Interviewer: The target is an HPr-rel-A system PqqD family protein from Ignavibacteriota, possibly one domain of it: MLNISIPKNLAVSDSGFLFLTSTGETFTLNEIGHFIFKQFQQNGTLEDVKKKVVQEYDVDPASLEKDLDDFIGQLKAYNLVETK

The starting binder is a 124-residue nanobody, numbered sequentially rather than by an antibody scheme: QVQLQESGGGLVQPGGSLRLSCAASGFTVDDHALSWVRQAPGEGREWVSGISGGTGRIDYADSVKGRFTIARDNVKNTLYLLMDSLKSDDTAVYYCAKLRLIRFGGYVGTAESWGQGTQVTVSS

Predicted complex (target, then binder):
Amino acid sequence: MLNISIPKNLAVSDSGFLFLTSTGETFTLNEIGHFIFKQFQQNGTLEDVKKKVVQEYDVDPASLEKDLDDFIGQLKAYNLVETK
Amino acid sequence: QVQLQESGGGLVQPGGSLRLSCAASGFTVDDHALSWVRQAPGEGREWVSGISGGTGRIDYADSVKGRFTIARDNVKNTLYLLMDSLKSDDTAVYYCAKLRLIRFGGYVGTAESWGQGTQVTVSS
Repeated sequence: MLNISIPKNLAVSDSGFLFLTSTGETFTLNEIGHFIFKQFQQNGTLEDVKKKVVQEYDVDPASLEKDLDDFIGQLKAYNLVETK
Repeated sequence: QVQLQESGGGLVQPGGSLRLSCAASGFTVDDHALSWVRQAPGEGREWVSGISGGTGRIDYADSVKGRFTIARDNVKNTLYLLMDSLKSDDTAVYYCAKLRLIRFGGYVGTAESWGQGTQVTVSS
């Protein structure tokens, strides 16, 4: 099971503004991306996140799996999350 | 091409006020998330405030909350930072930034863009 954690050098606002203190880079997330990111901040498992997204957004599970993998991949590429 | 141009900085006494402007071209300010970020001499950058695209959700850093107001004017395609009750600790170059959007559901967002900055100096 994939573990996702938030780097300590990332500041996150309540409205979904992200700031990497180490580089000064700034980011924002779309609404559903922010919803998902908040679950990771609360130490939610990937399986819990999938359930909550289906509950809130009425998405096709096959599309969710791919879109979530893509989203996590982008977050990792920008150093906005850590995985193990 | 995307451009951001800050103006309105200057020298002001403690307790004074300034309004910074960020004129945008190549995109519409109400469609994108924008932020003010500042950098004091010899320090790293500090995020000051942001406003989201669409709904216009706003956040502030704790150090400026209650003193600064972020706003945008969609007609003039301009972002503002209204700064009241200025302190010496607010002395910095202030940058306007178009934020990189990380999007769930199809594409990586637009590239991050920055202006050249405007100097704010708070001293007696």

Where do they meet?

Designer: None of these binders has been made or tested; structures and binding effects alike are predictions. The binder's CDR3 loop pairs its backbone with the target strand at Thr26 and Thr28 and reaches a helical surface around target Ile36 and Phe71. Binder Trp47 lies against target Phe17 and Phe19, while binder Asp59 hydrogen-bonds to target Ser13 and Ser15.

Interviewer: With the start as our working design, does the Arg100 to Tyr mutant retain less affinity?

Designer: Yes, it is predicted to retain less. Arg100, in CDR3, makes the backbone pairing and rests against target Phe27 and Tyr78. A rigid ring may fit there less well than a flexible chain, but the mutant has no reliable pose to show it. Arg100 stays.

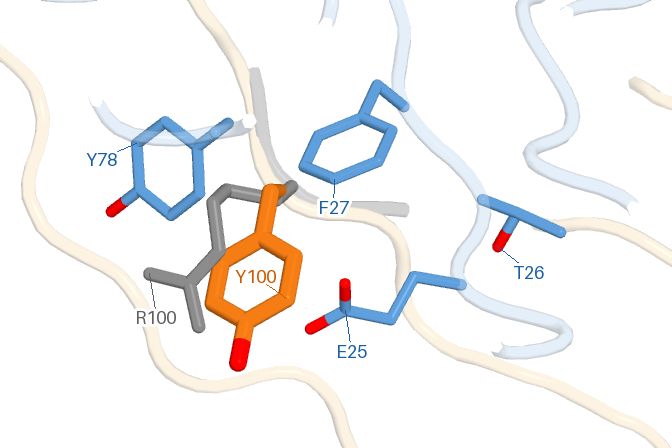
Arg100 to Tyr near target Phe27 and Tyr78, with the old side chain gray, the new one orange and target residues blue. Throughout, dashed lines are the polar contacts of just the one model drawn; some don't hold up in repeat predictions, and the text doesn't count them.

Interviewer: If Gly50 to Leu and Phe104 to His were made together, would the binder lose grip?

Designer: Yes, its predicted grip would loosen greatly. Gly50, in CDR2, grazes target Phe17, while Phe104, in CDR3, sits among target Ile32, Ile36, Leu64, Leu68 and Phe71. Leucine may crowd the first site, or histidine may be too polar for the second. The mutant's placement is uncertain, and neither replacement is kept.

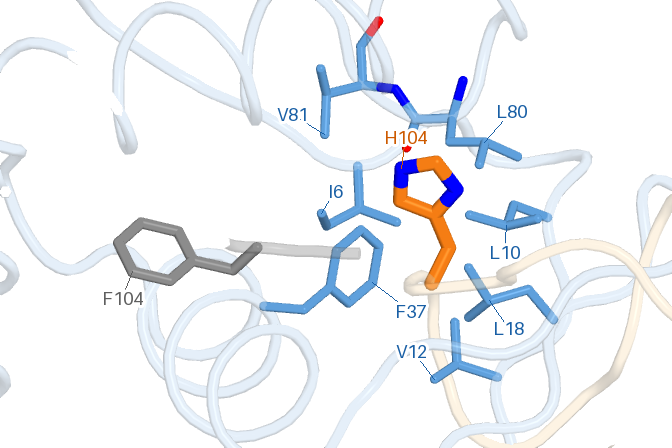
Phe104 to His, with the mutant laid onto the earlier design's pose and target Leu10, Leu18 and Phe37 among the residues drawn.

Interviewer: What verdict would you give Ile51 to Leu with Ile102 to Phe?

Designer: Unfavourable; predicted binding goes down. Ile51, in CDR2, only brushes target Phe17. Ile102, in CDR3, nestles among target Phe27, Leu29, Phe71, Gln74 and Tyr78, where a ring could be too bulky. With two replacements and no trustworthy pose, the cause remains open.

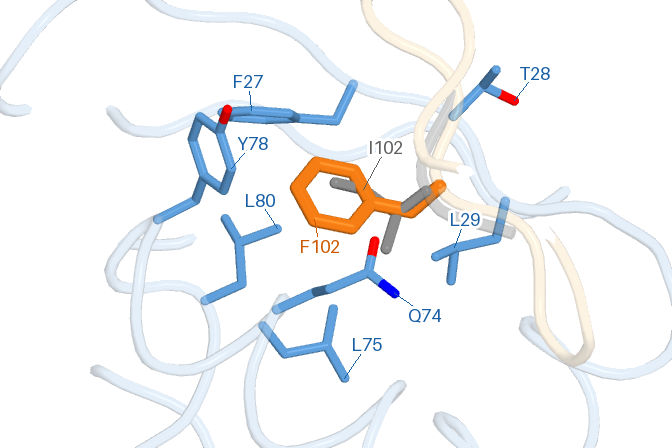
Ile102 to Phe beside target Phe27, Leu29, Gln74 and Tyr78.

Interviewer: Does Gly50 to Asn alone retain less affinity than the working design?

Designer: Yes, far less is predicted. The new contacts cannot be placed, but both mutants that add a side chain here fare badly. That suggests glycine's small size matters beside target Phe17.

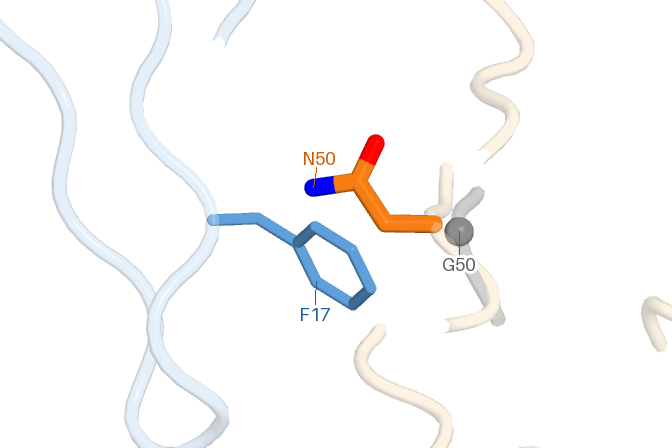
Gly50 to Asn beside target Phe17.

Interviewer: Would combining Arg100 to Tyr with Ile102 to Phe cost grip?

Designer: Yes, the modelled grip loosens greatly, more than with Tyr100 alone, so Phe102 appears to add its own penalty. Both original residues touch target Phe27 and Tyr78, and two new rings might crowd that patch, though no dependable structure emerges.

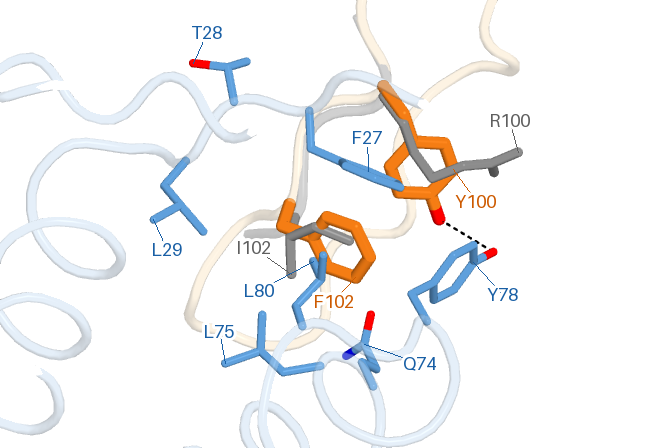
Arg100 to Tyr and Ile102 to Phe near target Phe27, Leu29 and Tyr78.

Interviewer: How would you judge Ile102 to Val with Gly105 to Glu?

Designer: Unfavourable; computed binding falls. Valine may underfill the hydrophobic space that isoleucine occupies. Gly105, also in CDR3, skims target Asp67, which could repel a glutamate. Either is plausible, as the mutant's pose is unresolved. The start remains the working design.

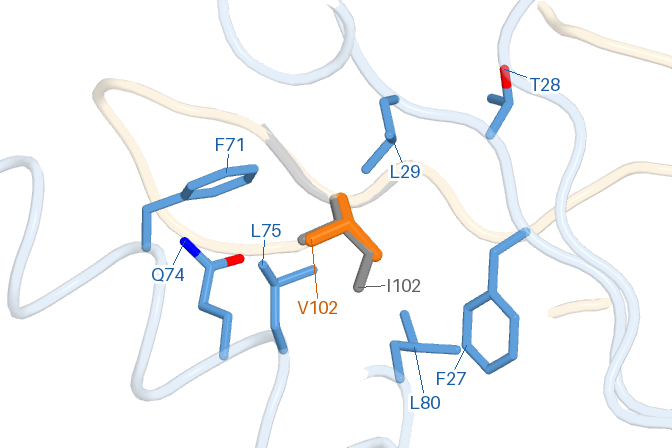
Ile102 to Val among target Phe27, Leu29, Phe71 and Gln74.

Interviewer: Does the Leu99 to His mutant retain less affinity?

Designer: No, it is predicted to hold far more. Leu99, in CDR3, lies against target Phe17, Thr26, Phe27 and Thr28. Histidine keeps those contacts and adds a hydrogen bond to the backbone of target Phe27, so it probably satisfies a polar group that leucine can only cover. Elsewhere, binder Trp47 gains contact with target Ser13, binder Leu101 leaves target Asn30, and binder Asp59 nears the like-charged target Asp14. His99 enters the working design.

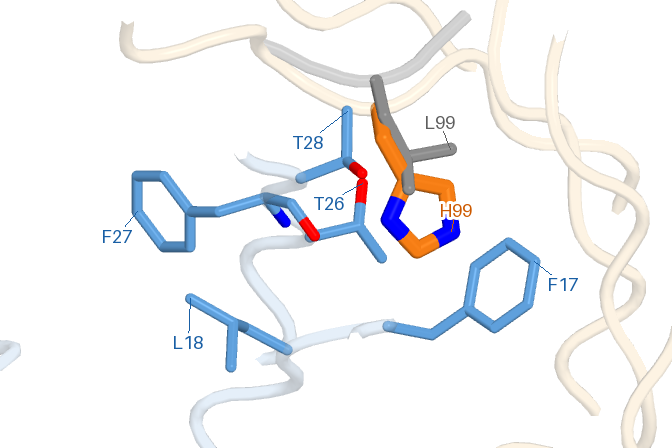
Leu99 to His against target Phe17, Thr26, Phe27 and Thr28.

Interviewer: If His99 to Glu were made, would the binder lose grip?

Designer: Yes, its grip is expected to loosen. Glutamate still touches target Phe17, Thr26 and Phe27, but loses the backbone hydrogen bond and the contact with target Thr28. Polarity alone seems insufficient, and a charged carboxylate cannot donate a hydrogen bond as histidine can. His99 stays.

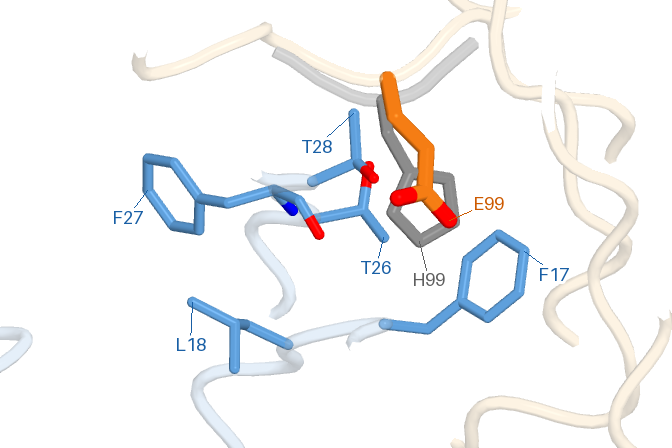
His99 to Glu beside target Phe17 and Thr26 to Thr28.

Interviewer: What is your verdict on Arg103 to Ile with Gly105 to Asn?

Designer: Unfavourable; predicted binding drops. At CDR3 position 103, isoleucine preserves arginine's contact with target Asn30 and its backbone hydrogen bond to target Gln74. Asn105 meets target Asp67 more fully than glycine does. These contacts don't explain the loss, and the pair is set aside.

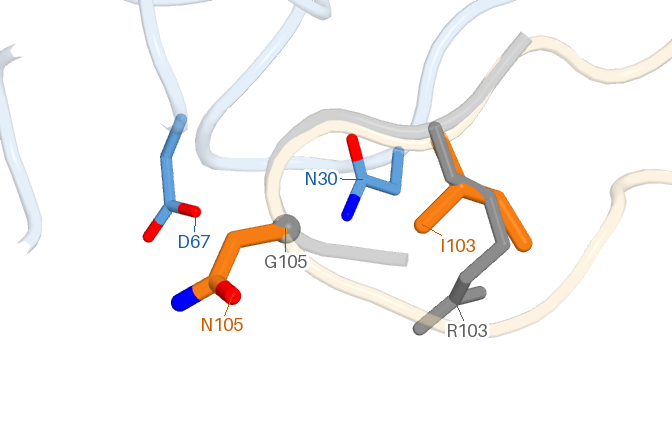
Arg103 to Ile and Gly105 to Asn with target Asn30 and Asp67.

Interviewer: Does Leu101 to Glu with Arg103 to His leave less affinity?

Designer: No, the mutant is predicted to hold more. In CDR3, Glu101 keeps leucine's contact with target Thr28 but not Leu29. His103 stays against target Asn30, without the backbone bond to target Gln74. Those losses don't account for a gain; the loop's less positive charge might, but that is conjecture. Both replacements are carried forward, with neither credited alone.

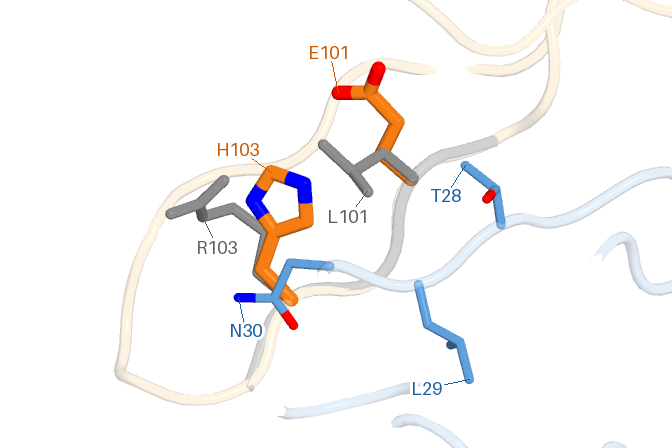
Leu101 to Glu and Arg103 to His along target Thr28, Leu29 and Asn30.

Interviewer: Would Ser35 to Pro with Asp59 to Asn loosen the grip?

Designer: Yes, sharply, in the prediction. Ser35, in CDR1, hardly reaches target Phe17, but proline could distort the binder's backbone. Asp59, in CDR2, hydrogen-bonds to target Ser13 and Ser15 and the backbone of target Asp14 and Ser15, a network that neutral asparagine may serve less well. The mutant cannot be positioned reliably, so neither idea is settled.

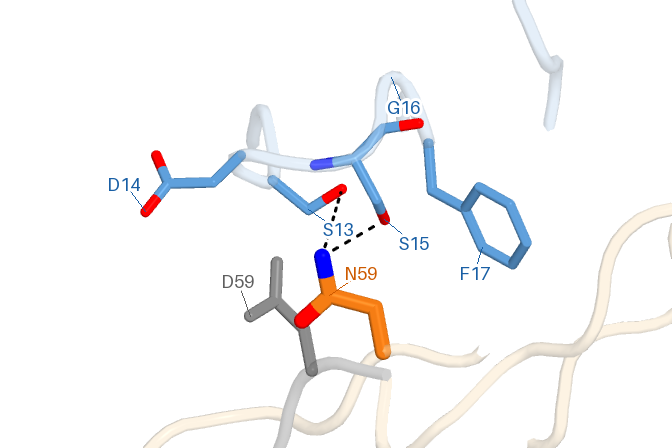
Asp59 to Asn beside target Ser13, Asp14 and Ser15.

Interviewer: What verdict does His99 to Leu get in the current working design?

Designer: Strongly unfavourable; modelled binding goes far down. Leucine loses the bond to the target Phe27 backbone and the contact with target Thr28. Binder Ala33 and Val37 also part from target Phe17 and Phe19, respectively. New hydrogen bonds from binder Arg57 and Ile58 to the target apparently fail to compensate, so histidine stays.

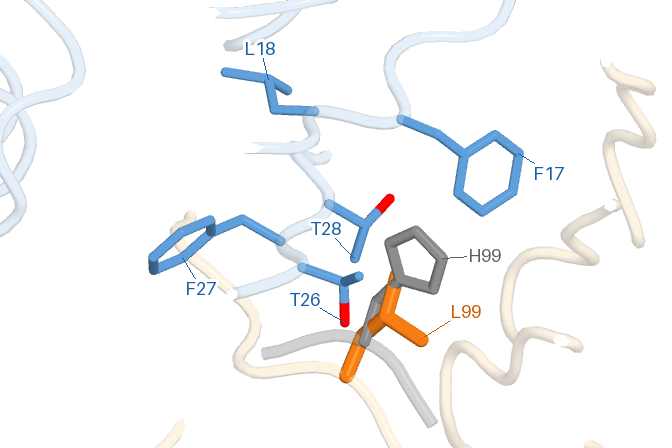
His99 to Leu near target Phe17, Phe27 and Thr28.

Interviewer: Does the mutant with Ala33 to Val and Asp59 to His retain less affinity?

Designer: Yes, much less is expected. Ala33, in CDR1, fits against target Phe17 and Thr28, where valine may be too large. His59 could disrupt the bonds around target Ser15. There is no credible pose, and although both mutants lacking Asp59 do badly, each carries a second replacement.

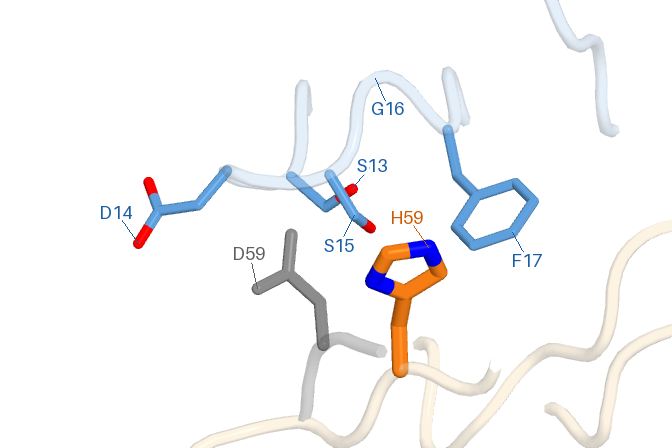
Asp59 to His beside target Ser13 to Phe17.

Interviewer: If Ile58 to Tyr and Arg100 to Leu were made, would grip suffer?

Designer: Yes, the computed grip would loosen greatly. Either residue at CDR2 position 58 makes only glancing contact. Leu100 keeps the backbone pairing and packing but loses the hydrogen bond arginine now makes to target Tyr78. Binder Ile102 gains target Leu75, while binder Ala33 loses target Phe17. The missing bond may contribute, though this pair doesn't isolate it. Neither replacement is kept.

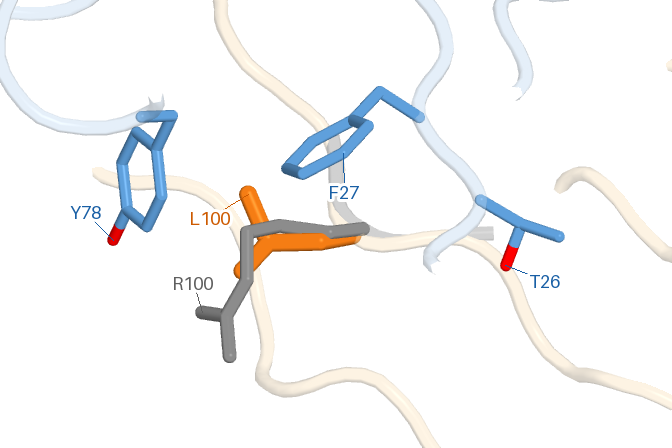
Arg100 to Leu with target Thr26, Phe27 and Tyr78.

Interviewer: How do you rate His99 to Phe?

Designer: Very unfavourable; predicted binding falls steeply. Phenylalanine touches the same target residues as histidine but cannot hydrogen-bond to the target Phe27 backbone. This is the clearest hint that the bond, beyond simply having a ring, makes His99 valuable.

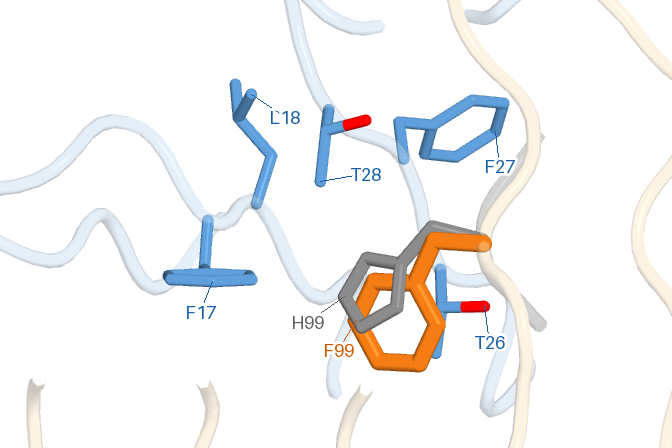
His99 to Phe against target Phe17, Thr26, Phe27 and Thr28.

Interviewer: Does Ala97 to Thr with Phe104 to Tyr retain less affinity than the working design?

Designer: No, it is predicted to hold more. Ala97, at the base of CDR3, scarcely reaches target Thr26, whereas threonine rests against it and forms a hydrogen bond. Tyr104 preserves phenylalanine's helical contacts and backbone bond to target Asn30, and binder His103 gains a backbone bond to target Gln74. Threonine's bond is a plausible contributor, but the effects aren't separated. Both replacements are kept.

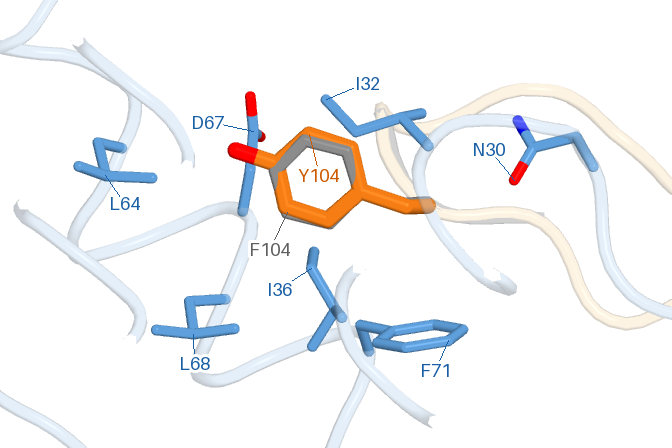
Phe104 to Tyr among target Ile32, Ile36, Asp67, Leu68 and Phe71.

Interviewer: Which design ranks best overall?

Designer: The one carrying Thr97, His99, Glu101, His103 and Tyr104. It has a confidently modelled interface and is predicted to bind far better than the start: QVQLQESGGGLVQPGGSLRLSCAASGFTVDDHALSWVRQAPGEGREWVSGISGGTGRIDYADSVKGRFTIARDNVKNTLYLLMDSLKSDDTAVYYCTKHREIHYGGYVGTAESWGQGTQVTVSS

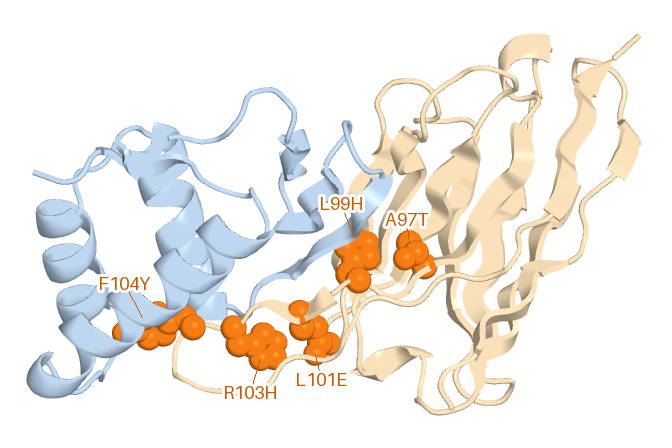
The whole final complex, with the target pale blue, the binder pale orange and side chains that differ from the start as orange spheres.

Interviewer: What does this target want from a binder?

Designer: The predictions favour a CDR3 that pairs with the target strand from Thr26 to Thr28 and adds side-chain hydrogen bonds. The strongest case is binder His99, which both packs and bonds where leucine, phenylalanine and glutamate only pack. They also favour Arg100 reaching target Tyr78, a medium-sized hydrophobic isoleucine at 102, and phenylalanine or tyrosine at 104 against the target helices. Binder Thr97 with Tyr104, and Glu101 with His103, are supported only as pairs.

Outside CDR3, they favour keeping binder Gly50 and, less certainly, a small Ala33 and an Asp59 that accepts hydrogen bonds. Binder Trp47 supplies aromatic packing but is never varied. The changes to avoid, by these predictions, are adding a side chain at 50, putting rings at 100 or 102, and giving up histidine at 99.